How does a helix grip a surface that offers mostly carboxylates and exposed backbone? Such groups are already well served by water, and a binder has to repay the cost of displacing it. That is the problem at this site on the bacterial isochorismatase family protein YecD.

The target's sequence is MKLREKNPALVLIDVQKAFLEEDYWGGNRNNKNAEEICGKILQKWRELNLPIFHIRHSSDNPKSKLHITNAGFEFSEYVTPNDSEPIITKNVNSAFIGTTLKEQIDSLDIGTLVIVGITTNHCVSTTTRMSGNYGYETYLISDATATFDRVGINGEKYDSELIHQTTLANLNEEFATVWNSEKLFKEI

The starting binder, a 66-residue minibinder that presents two helices to the site, is NEEEDEIRRRIRRLRRRLRQLMEEFGSEGNGGELTDSERRQLANVIRRIRRLESMLRELQRRRRQQ

Modelled complex:
């Protein structure tokens, strides 16, 4: 059975211009072309007339690059929503908390989600974990997500690729099936 | 009633998905145990069916009280 036969919804998480401001988020961003890959996946979903949900983070902190008054709040041009594609705004890490996302997915009888977006270890991880806990058949696309360096609790510097890979390892086969975009395109 | 019929169609779709998941998870061919993820997926579909059945019963109740 091809994945498209499951009517999978694409959930694009926080693919916003703020994440081009690498120093603000910790620097050394991995997967620098993640937004472009999100755009290619989005184009495929549009061609197949599959469900699409654009998640947008709106920080309550006026100094945040994700505050509504900041240019960083804008979607990446690779994923500019069409008028028919829902935009769901959140202000916490999970796309399910304080939003209508679950209600909208369930009203369409969708059971399968494909998750892309930013960052691997925060909003993407939180939403993926909740999606798996809710019992959705969940896919996360590894090259369509990205993150930054992190400072550990003892001051250690953890490279963005290490954070990314260990986050994916923790999610894979527990909350989601992790594929890269090449595999997704073969299976859709 | 059109609203009741729509709910019945949704229940039928979810029951088909439930059968497909049960076949895919192969409670018979894979050593017999479901993973936690598989259990959550089955439970989710079952809960959604039960919610729709409850809604259908309430609509039928309201119609009979007219």
């Amino acid at each position: 059975m091809k994945l498209r036969e499951k009517n999978p919804a694409l959930v694009l998480i926080d693919v916003q211009k703020a994440f081009l401001e690498e120093d603000y988020w910790g620097g050394n961003r991995n997967n620098k072309n993640a937004e472009e890959i999100c755009g290619k996946i989005l184009q495929k979903w549009r061609e197949l007339n599959l469900p699409i949900f654009h998640i947008r983070h709106s920080s309550d902190n006026p100094k945040s690059k994700l505050h509504i008054t900041n240019a960083g709040f804008e979607f990446s041009e690779y994923v500019t929503p069409n008028d028919s594609e829902p935009i769901i705004t959140k202000n916490v890490n999970s796309a399910f908390i304080g939003t209508t996302l679950k209600e909208q997915i369930d009203s369409l009888d969708i059971g399968t989600l494909v998750i892309v977006g930013i960052t691997t270890n925060h909003c993407v991880s939180t939403t993926t974990r909740m999606s798996g806990n809710y019992g959705y058949e969940t896919y996360l696309i590894s090259d369509a997500t990205a993150t930054f360096d992190r400072v550990g609790i003892n001051g250690e510097k953890y490279d963005s690729e290490l954070i990314h890979q260990t986050t994916l390892a923790n999610l894979n086969e527990e909350f989601a099936t992790v594929w890269n975009s090449e595999k997704l395109f073969k299976e859709i | 009633n059109e609203e009741e019929d729509e709910i019945r169609r949704r229940i039928r779709r979810l029951r088909r998905r439930l059968r497909q998941l049960m076949e895919e998870f192969g409670s018979e061919g894979n050593g017999g145990e479901l993973t936690d993820s598989e259990r959550r997926q089955l439970a989710n579909v079952i809960r959604r069916i039960r919610r729709l059945e409850s809604m259908l019963r309430e609509l039928q109740r309201r119609r009979r009280q007219q």

Every structure and every effect on binding here is a computed judgment, and none is measured. Each variant is built on the best design so far, the incumbent, and compared with it. Substitutions are always in the binder.

Does it help or hurt to change arginine 10 to lysine, arginine 17 to tyrosine, glutamate 24 to aspartate and arginine 40 to valine? Arg10, Arg17 and Glu24 form salt bridges with the target's Asp109, Glu137 and Lys6, respectively, and Arg40 hydrogen-bonds to the target's backbone at Gly132 and Glu174. The prediction is that it hurts badly. The binder finds no reliable placement, perhaps because so many polar links are disturbed at once.

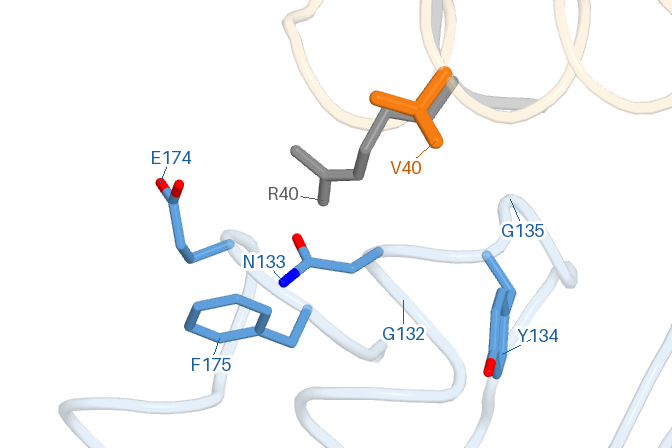
Arginine 40 to valine, overlaid on the earlier pose near Gly132 and Glu174, with the old side chain gray, the new one orange and target residues blue. These views use one predicted model apiece and draw its polar contacts as dashes; a bond that most other predictions lack is treated as absent in the text.

Is leucine 14 to isoleucine an improvement? Leu14, on the first helix, only grazes the target's Asp109. No, it is a large predicted regression. No clear binding arrangement emerges, which so faint a contact does not explain.

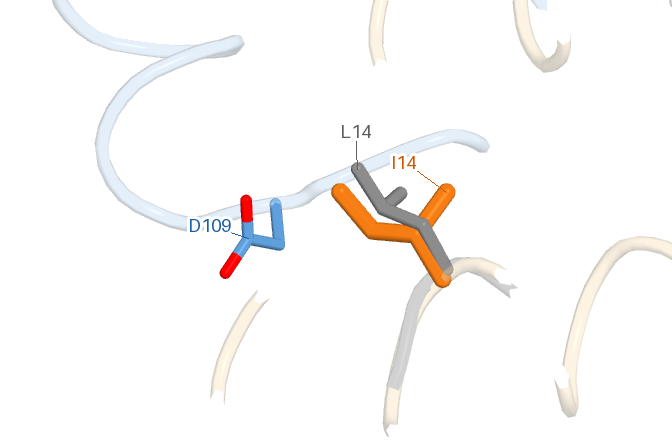
Leucine 14 to isoleucine beside the target's Asp109, overlaid on the earlier pose.

How would you describe the impact of arginine 10 to histidine, arginine 17 to serine and asparagine 44 to threonine? The arginines pair with the target's Asp109 and Glu137, while Asn44 rests against its Tyr134 and Gly135. Strongly negative, most likely. The model cannot settle the binder, plausibly because histidine and serine lack arginine's reach and dependable charge.

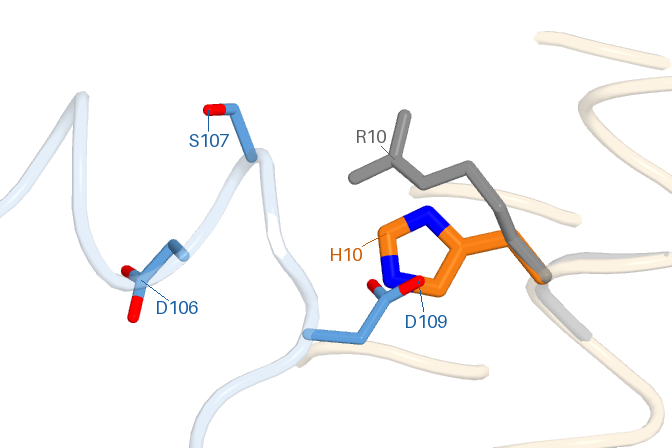
Arginine 10 to histidine near the target's Asp106, Ser107 and Asp109, overlaid on the earlier pose.

Would arginine 13 to alanine, serine 37 to arginine, arginine 39 to glutamine and arginine 48 to methionine hurt binding? Arg13 pairs with the target's Asp109, Ser37 brushes its Glu174, and Arg39 has no regular partner. Arg48 pairs with the target's Asp106, lies against Asp109 and bonds to the Ile110 backbone. No, they should help greatly, and this variant becomes the incumbent.

Arg37 now hydrogen-bonds to the target's Thr177 and Thr138 backbone and lies against Ala176. Met48 keeps contact with Asp109, while Ala13 and Gln39 stay clear. The new foothold may outweigh the lost salt bridges, though no substitution can be credited alone.

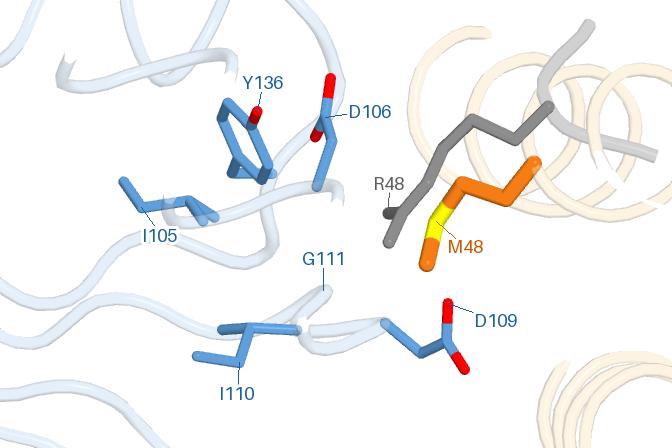
Arginine 48 to methionine among the target's Asp106, Asp109 and Ile110.

Do leucine 14 to tyrosine, glutamate 24 to aspartate, arginine 37 to tyrosine and glutamine 41 to serine hurt or help? Leu14 now sits against the target's Asp109, Glu24 skims Lys6, Arg37 holds Thr138 and Thr177, and Gln41 leans on Glu137. They are predicted to hurt severely. The complex is too uncertain to inspect, but losing Arg37's hydrogen bonds is one possible cause.

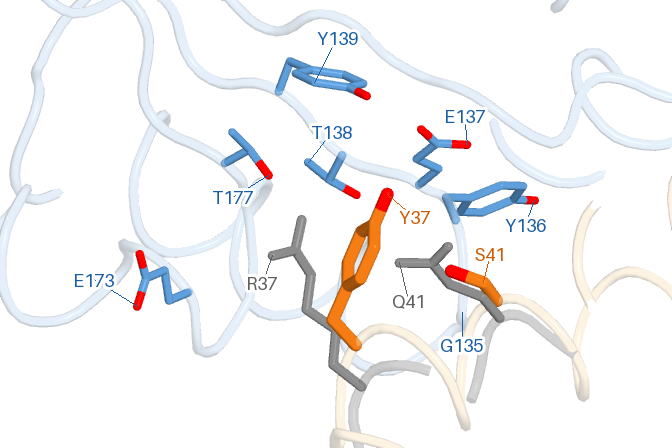
Arginine 37 to tyrosine and glutamine 41 to serine near the target's Glu137, Thr138 and Thr177, overlaid on the earlier pose.

Does a variant with arginine 10 to glutamate, arginine 17 to lysine, arginine 40 to glutamine and arginine 47 to leucine bind better? In order, these arginines engage the target's Asp109, Glu137, backbone at Gly132 and Glu174, and Asp106. No, modelled binding falls sharply, leaving no trustworthy placement. Removing positive charge, and putting glutamate where it would face Asp109, probably suits this acidic surface poorly.

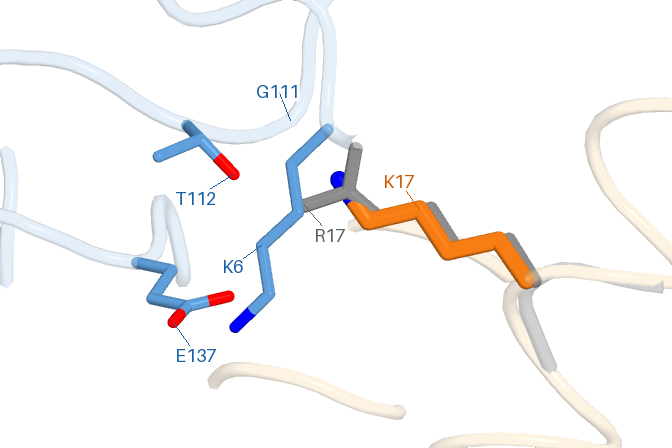
Arginine 17 to lysine near the target's Thr112 and Glu137, overlaid on the earlier pose.

What is the impact of arginine 17 to glutamine, glutamate 24 to alanine and glutamine 41 to glutamate? Arg17 and Gln41 both meet the target's Glu137, and Glu24 lightly touches Lys6. Very negative, the model suggests, and the docking is unresolved. Glu137 would lose a positive partner and gain a negative neighbour, which may repel it.

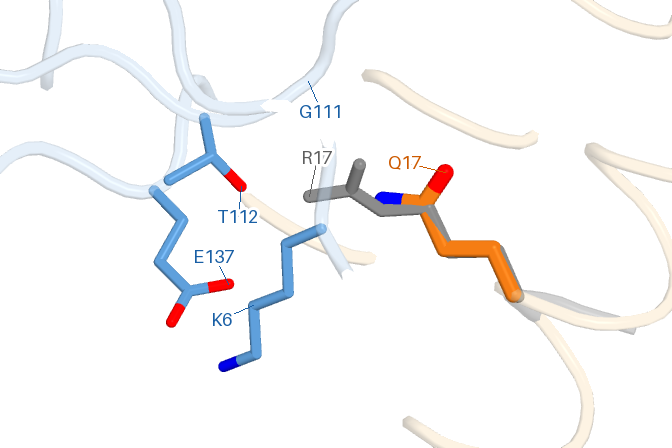
Arginine 17 to glutamine near the target's Gly111 and Glu137, overlaid on the earlier pose.

Would glutamine 41 to isoleucine weaken binding? Gln41, on the second helix, rests on the target's Glu137. No, it is expected to help, and we have a new incumbent. Ile41 rests on the same residue. Glutamate has a hydrocarbon stem beneath its charge, and a nonpolar side chain may cover that stem without burying an amide.

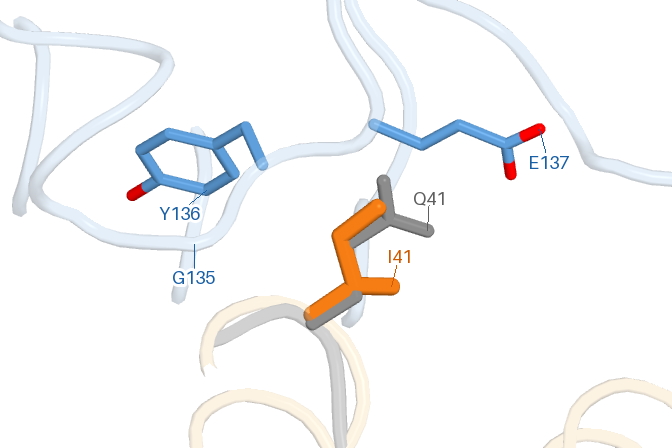
Glutamine 41 to isoleucine beside the target's Gly135, Tyr136 and Glu137.

Do glutamine 20 to asparagine, aspartate 36 to arginine and glutamate 38 to glutamine help or hurt? Gln20 lies against the target's Met1, and the two acids have no lasting contact. They help, by the computation, and all three are carried forward.

Arg36 forms a salt bridge with the target's Glu174, Asn20 eases away from Met1, and Gln38 remains free. The binder's Arg17 gains a bond to the Gly111 backbone, and Arg37 adds contact with Phe175. Better charge matching is a plausible, though unisolated, cause.

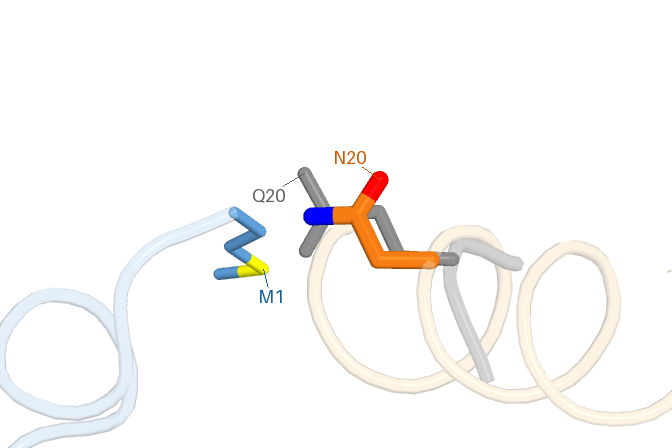
Glutamine 20 to asparagine beside the target's Met1.

Is leucine 14 to asparagine an improvement? Leu14 is seated against the target's Asp109. No, it is a predicted regression. Asn14 hardly reaches that residue, so the loss may reflect contact given up with nothing in its place.

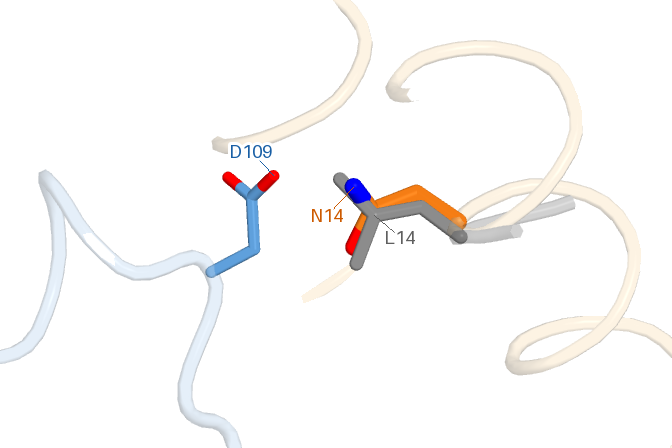
Leucine 14 to asparagine beside the target's Asp109.

How would you rate leucine 14 to isoleucine in the present incumbent, where Leu14 nestles against the target's Asp109? Negligible, most likely, so leucine stays. Ile14 keeps that contact, although Arg17 loses its bond to the target's Gly111. The same substitution was very costly in the starting design; perhaps the interface is now secure enough to absorb it.

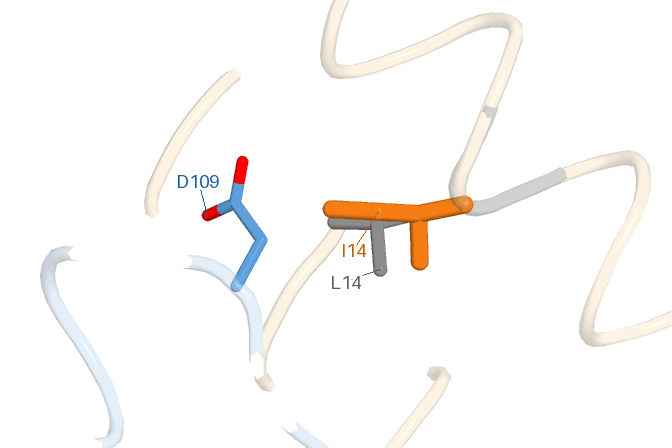
Leucine 14 to isoleucine next to the target's Asp109.

Would arginine 16 to alanine hurt? Arg16, on the first helix, makes no consistent contact with the target. No, there is likely no real effect, and the incumbent stands. Ala16 touches nothing either, suggesting that an arginine's value depends on having a partner.

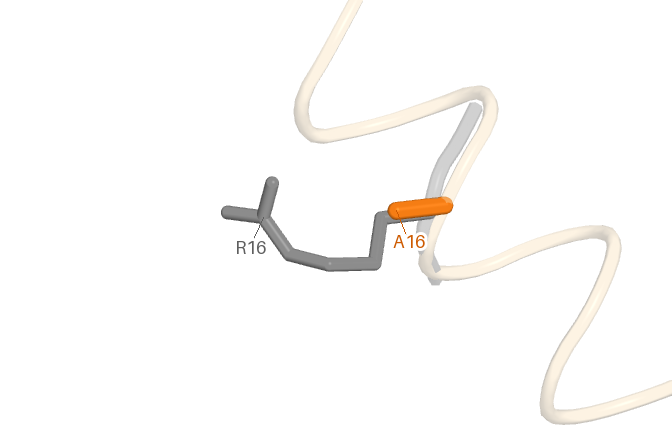
Arginine 16 to alanine, with no target residue near enough to draw.

Do leucine 14 to asparagine, arginine 47 to tyrosine and arginine 50 to alanine hurt or help? Leu14 contacts the target's Asp109, while neither arginine has a steady partner in this incumbent. They hurt predicted binding. Asn14 again pulls away, Tyr47 only skims the target's Lys102 and Asp106, Ala50 stays clear, and Arg37 loses contact with Phe175. Since Asn14 was unfavorable alone, it may account for the decline.

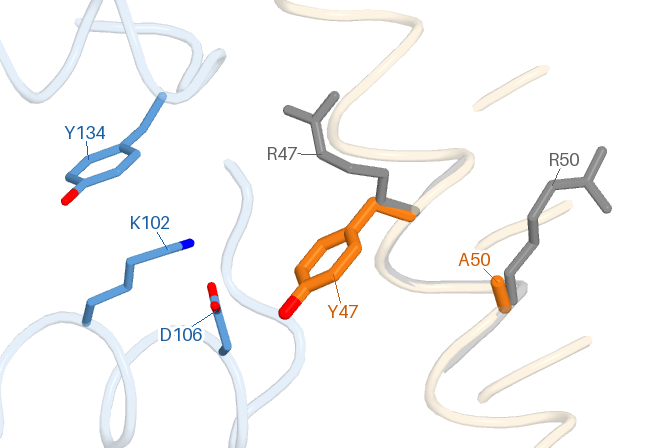
Arginine 47 to tyrosine and arginine 50 to alanine near the target's Lys102, Asp106 and Tyr134.

Is the combination of isoleucine 7 to leucine, leucine 14 to asparagine and valine 45 to alanine an improvement? Of these, only Leu14 holds a target contact, with Asp109. No; computed binding is neither better nor worse, and nothing is kept. This time Asn14 both lies against Asp109 and hydrogen-bonds to it. The binder's Leu21 and Arg40 gain packing, while Arg17 loses a bond to the target's Thr112. Position 14 seems to tolerate asparagine when the contact survives.

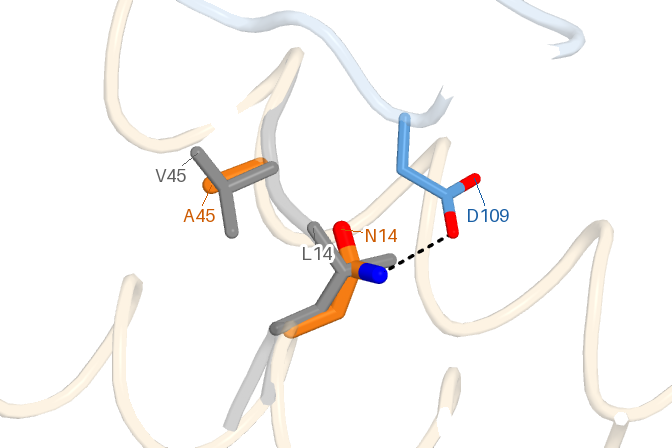
Leucine 14 to asparagine and valine 45 to alanine, with the target's Asp109.

What impact do you expect from arginine 36 to lysine, arginine 37 to tyrosine and arginine 51 to tyrosine? Arg36 pairs with the target's Glu174, Arg37 bonds to Thr138 and Thr177, and Arg51 pairs with Asp109 and bonds to the Asp106 backbone. Heavily negative, most likely. Lys36 and Tyr51 disengage, while Tyr37 keeps the Thr138 bond and packs well but misses Thr177. Aromatic contact apparently cannot repay the lost polar links.

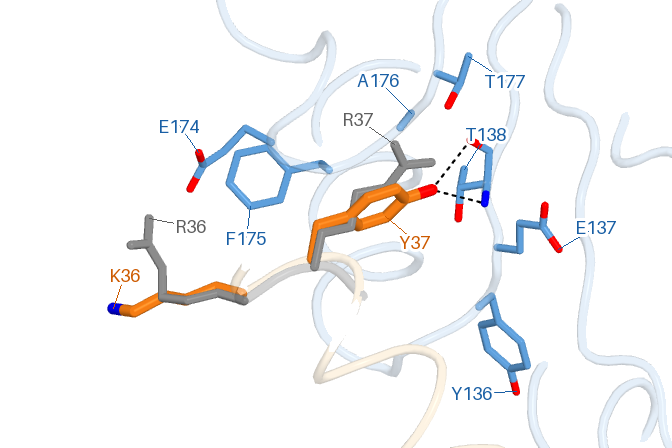
Arginine 37 to tyrosine and arginine 36 to lysine near the target's Thr138, Glu174 and Thr177.

Would methionine 48 to isoleucine hurt? Met48 spans the target's Asp109 and Ile110. Yes, it is predicted to. Ile48 touches only Asp109, probably because a shorter, branched side chain cannot follow methionine's flexible path to Ile110.

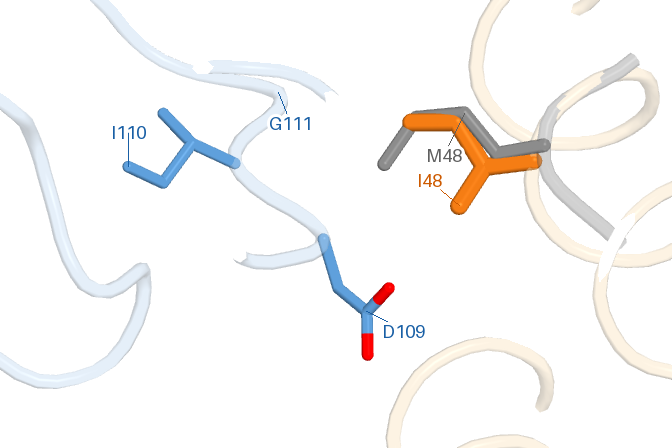
Methionine 48 to isoleucine beside the target's Asp109, Ile110 and Gly111.

Is it helpful or harmful to change arginine 10 to glutamine, arginine 17 to leucine, arginine 37 to lysine and methionine 48 to isoleucine? Arg10 holds the target's Ser107 and Asp109, and Arg17 ties together Lys6, Gly111, Thr112 and Glu137. Arg37 grips Thr138 and Thr177, and Met48 covers Asp109 and Ile110. Very harmful, in the prediction. No convincing complex forms, presumably because anchors on both helices are weakened together.

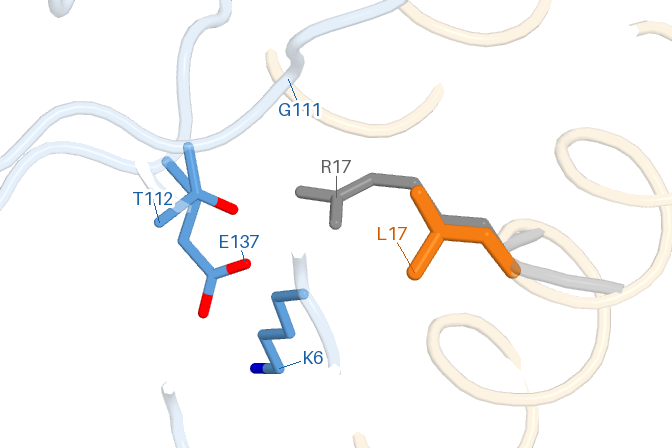
Arginine 17 to leucine near the target's Lys6, Gly111, Thr112 and Glu137, overlaid on the earlier pose.

Does binding improve with leucine 21 to tyrosine, arginine 37 to isoleucine, arginine 40 to glutamine and arginine 51 to asparagine? Leu21 brushes the target's Lys6 and Glu137, while the arginines bond to its backbone at Thr138, at Gly132 and Glu174, and at Asp106, respectively. No, this is a large modelled regression.

Tyr21 bonds to the backbone of the target's Gly111, Gly135 and Glu137, but Arg17 loses its links to Gly111, Thr112 and Glu137. Ile37 only packs, Gln40 scarcely reaches Glu174, and Asn51 lets go. The tyrosine may be displacing Arg17 just as the second helix loses its grip.

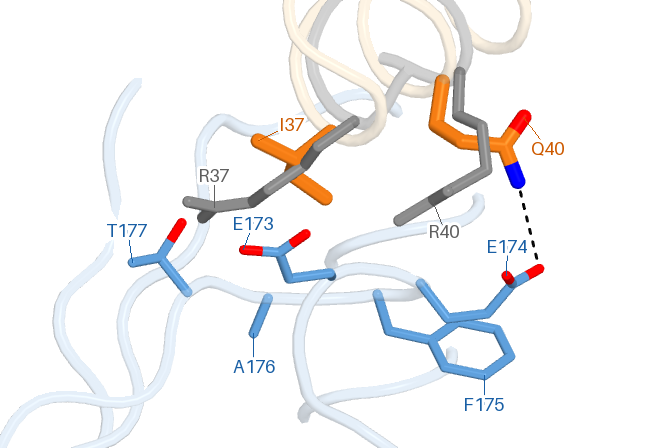
Arginine 37 to isoleucine and arginine 40 to glutamine near the target's Glu174, Phe175 and Thr177, with the old binder overlaid on the new pose.

The best design overall is the incumbent that acquired Asn20, Arg36 and Gln38, on top of Ala13, Arg37, Gln39, Ile41 and Met48. Its interface is confidently modelled, and it is predicted to bind far better than the start.

Its sequence is NEEEDEIRRRIRALRRRLRNLMEEFGSEGNGGELTRRQQRILANVIRMIRRLESMLRELQRRRRQQ

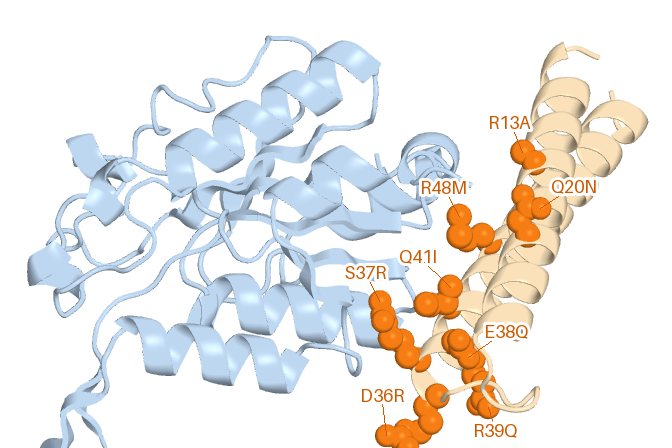
The final complex, with the target pale blue, the binder pale orange and side chains that differ from the start as orange spheres.

What, then, does this target want? The predictions favor arginines placed to reach its carboxylates and backbone: binder positions 10 and 51 at Asp109, 17 at Glu137 and Gly111, 36 at Glu174, 37 at Thr138 and Thr177, and 40 at Gly132 and Glu174. These were only ever changed in groups, so their individual worth is inferred.

Among them, the predictions favor nonpolar packing, with isoleucine at 41 on Glu137, long, flexible methionine at 48 reaching Ile110, and leucine or isoleucine at 14 on Asp109. The binder's Glu24 and Asn44 complete the modelled interface, at Lys6 and at Tyr134 and Gly135. What they suggest avoiding is acid facing acid, side chains too short to keep their contacts, and extra bulk bought at the price of an arginine's hydrogen bonds.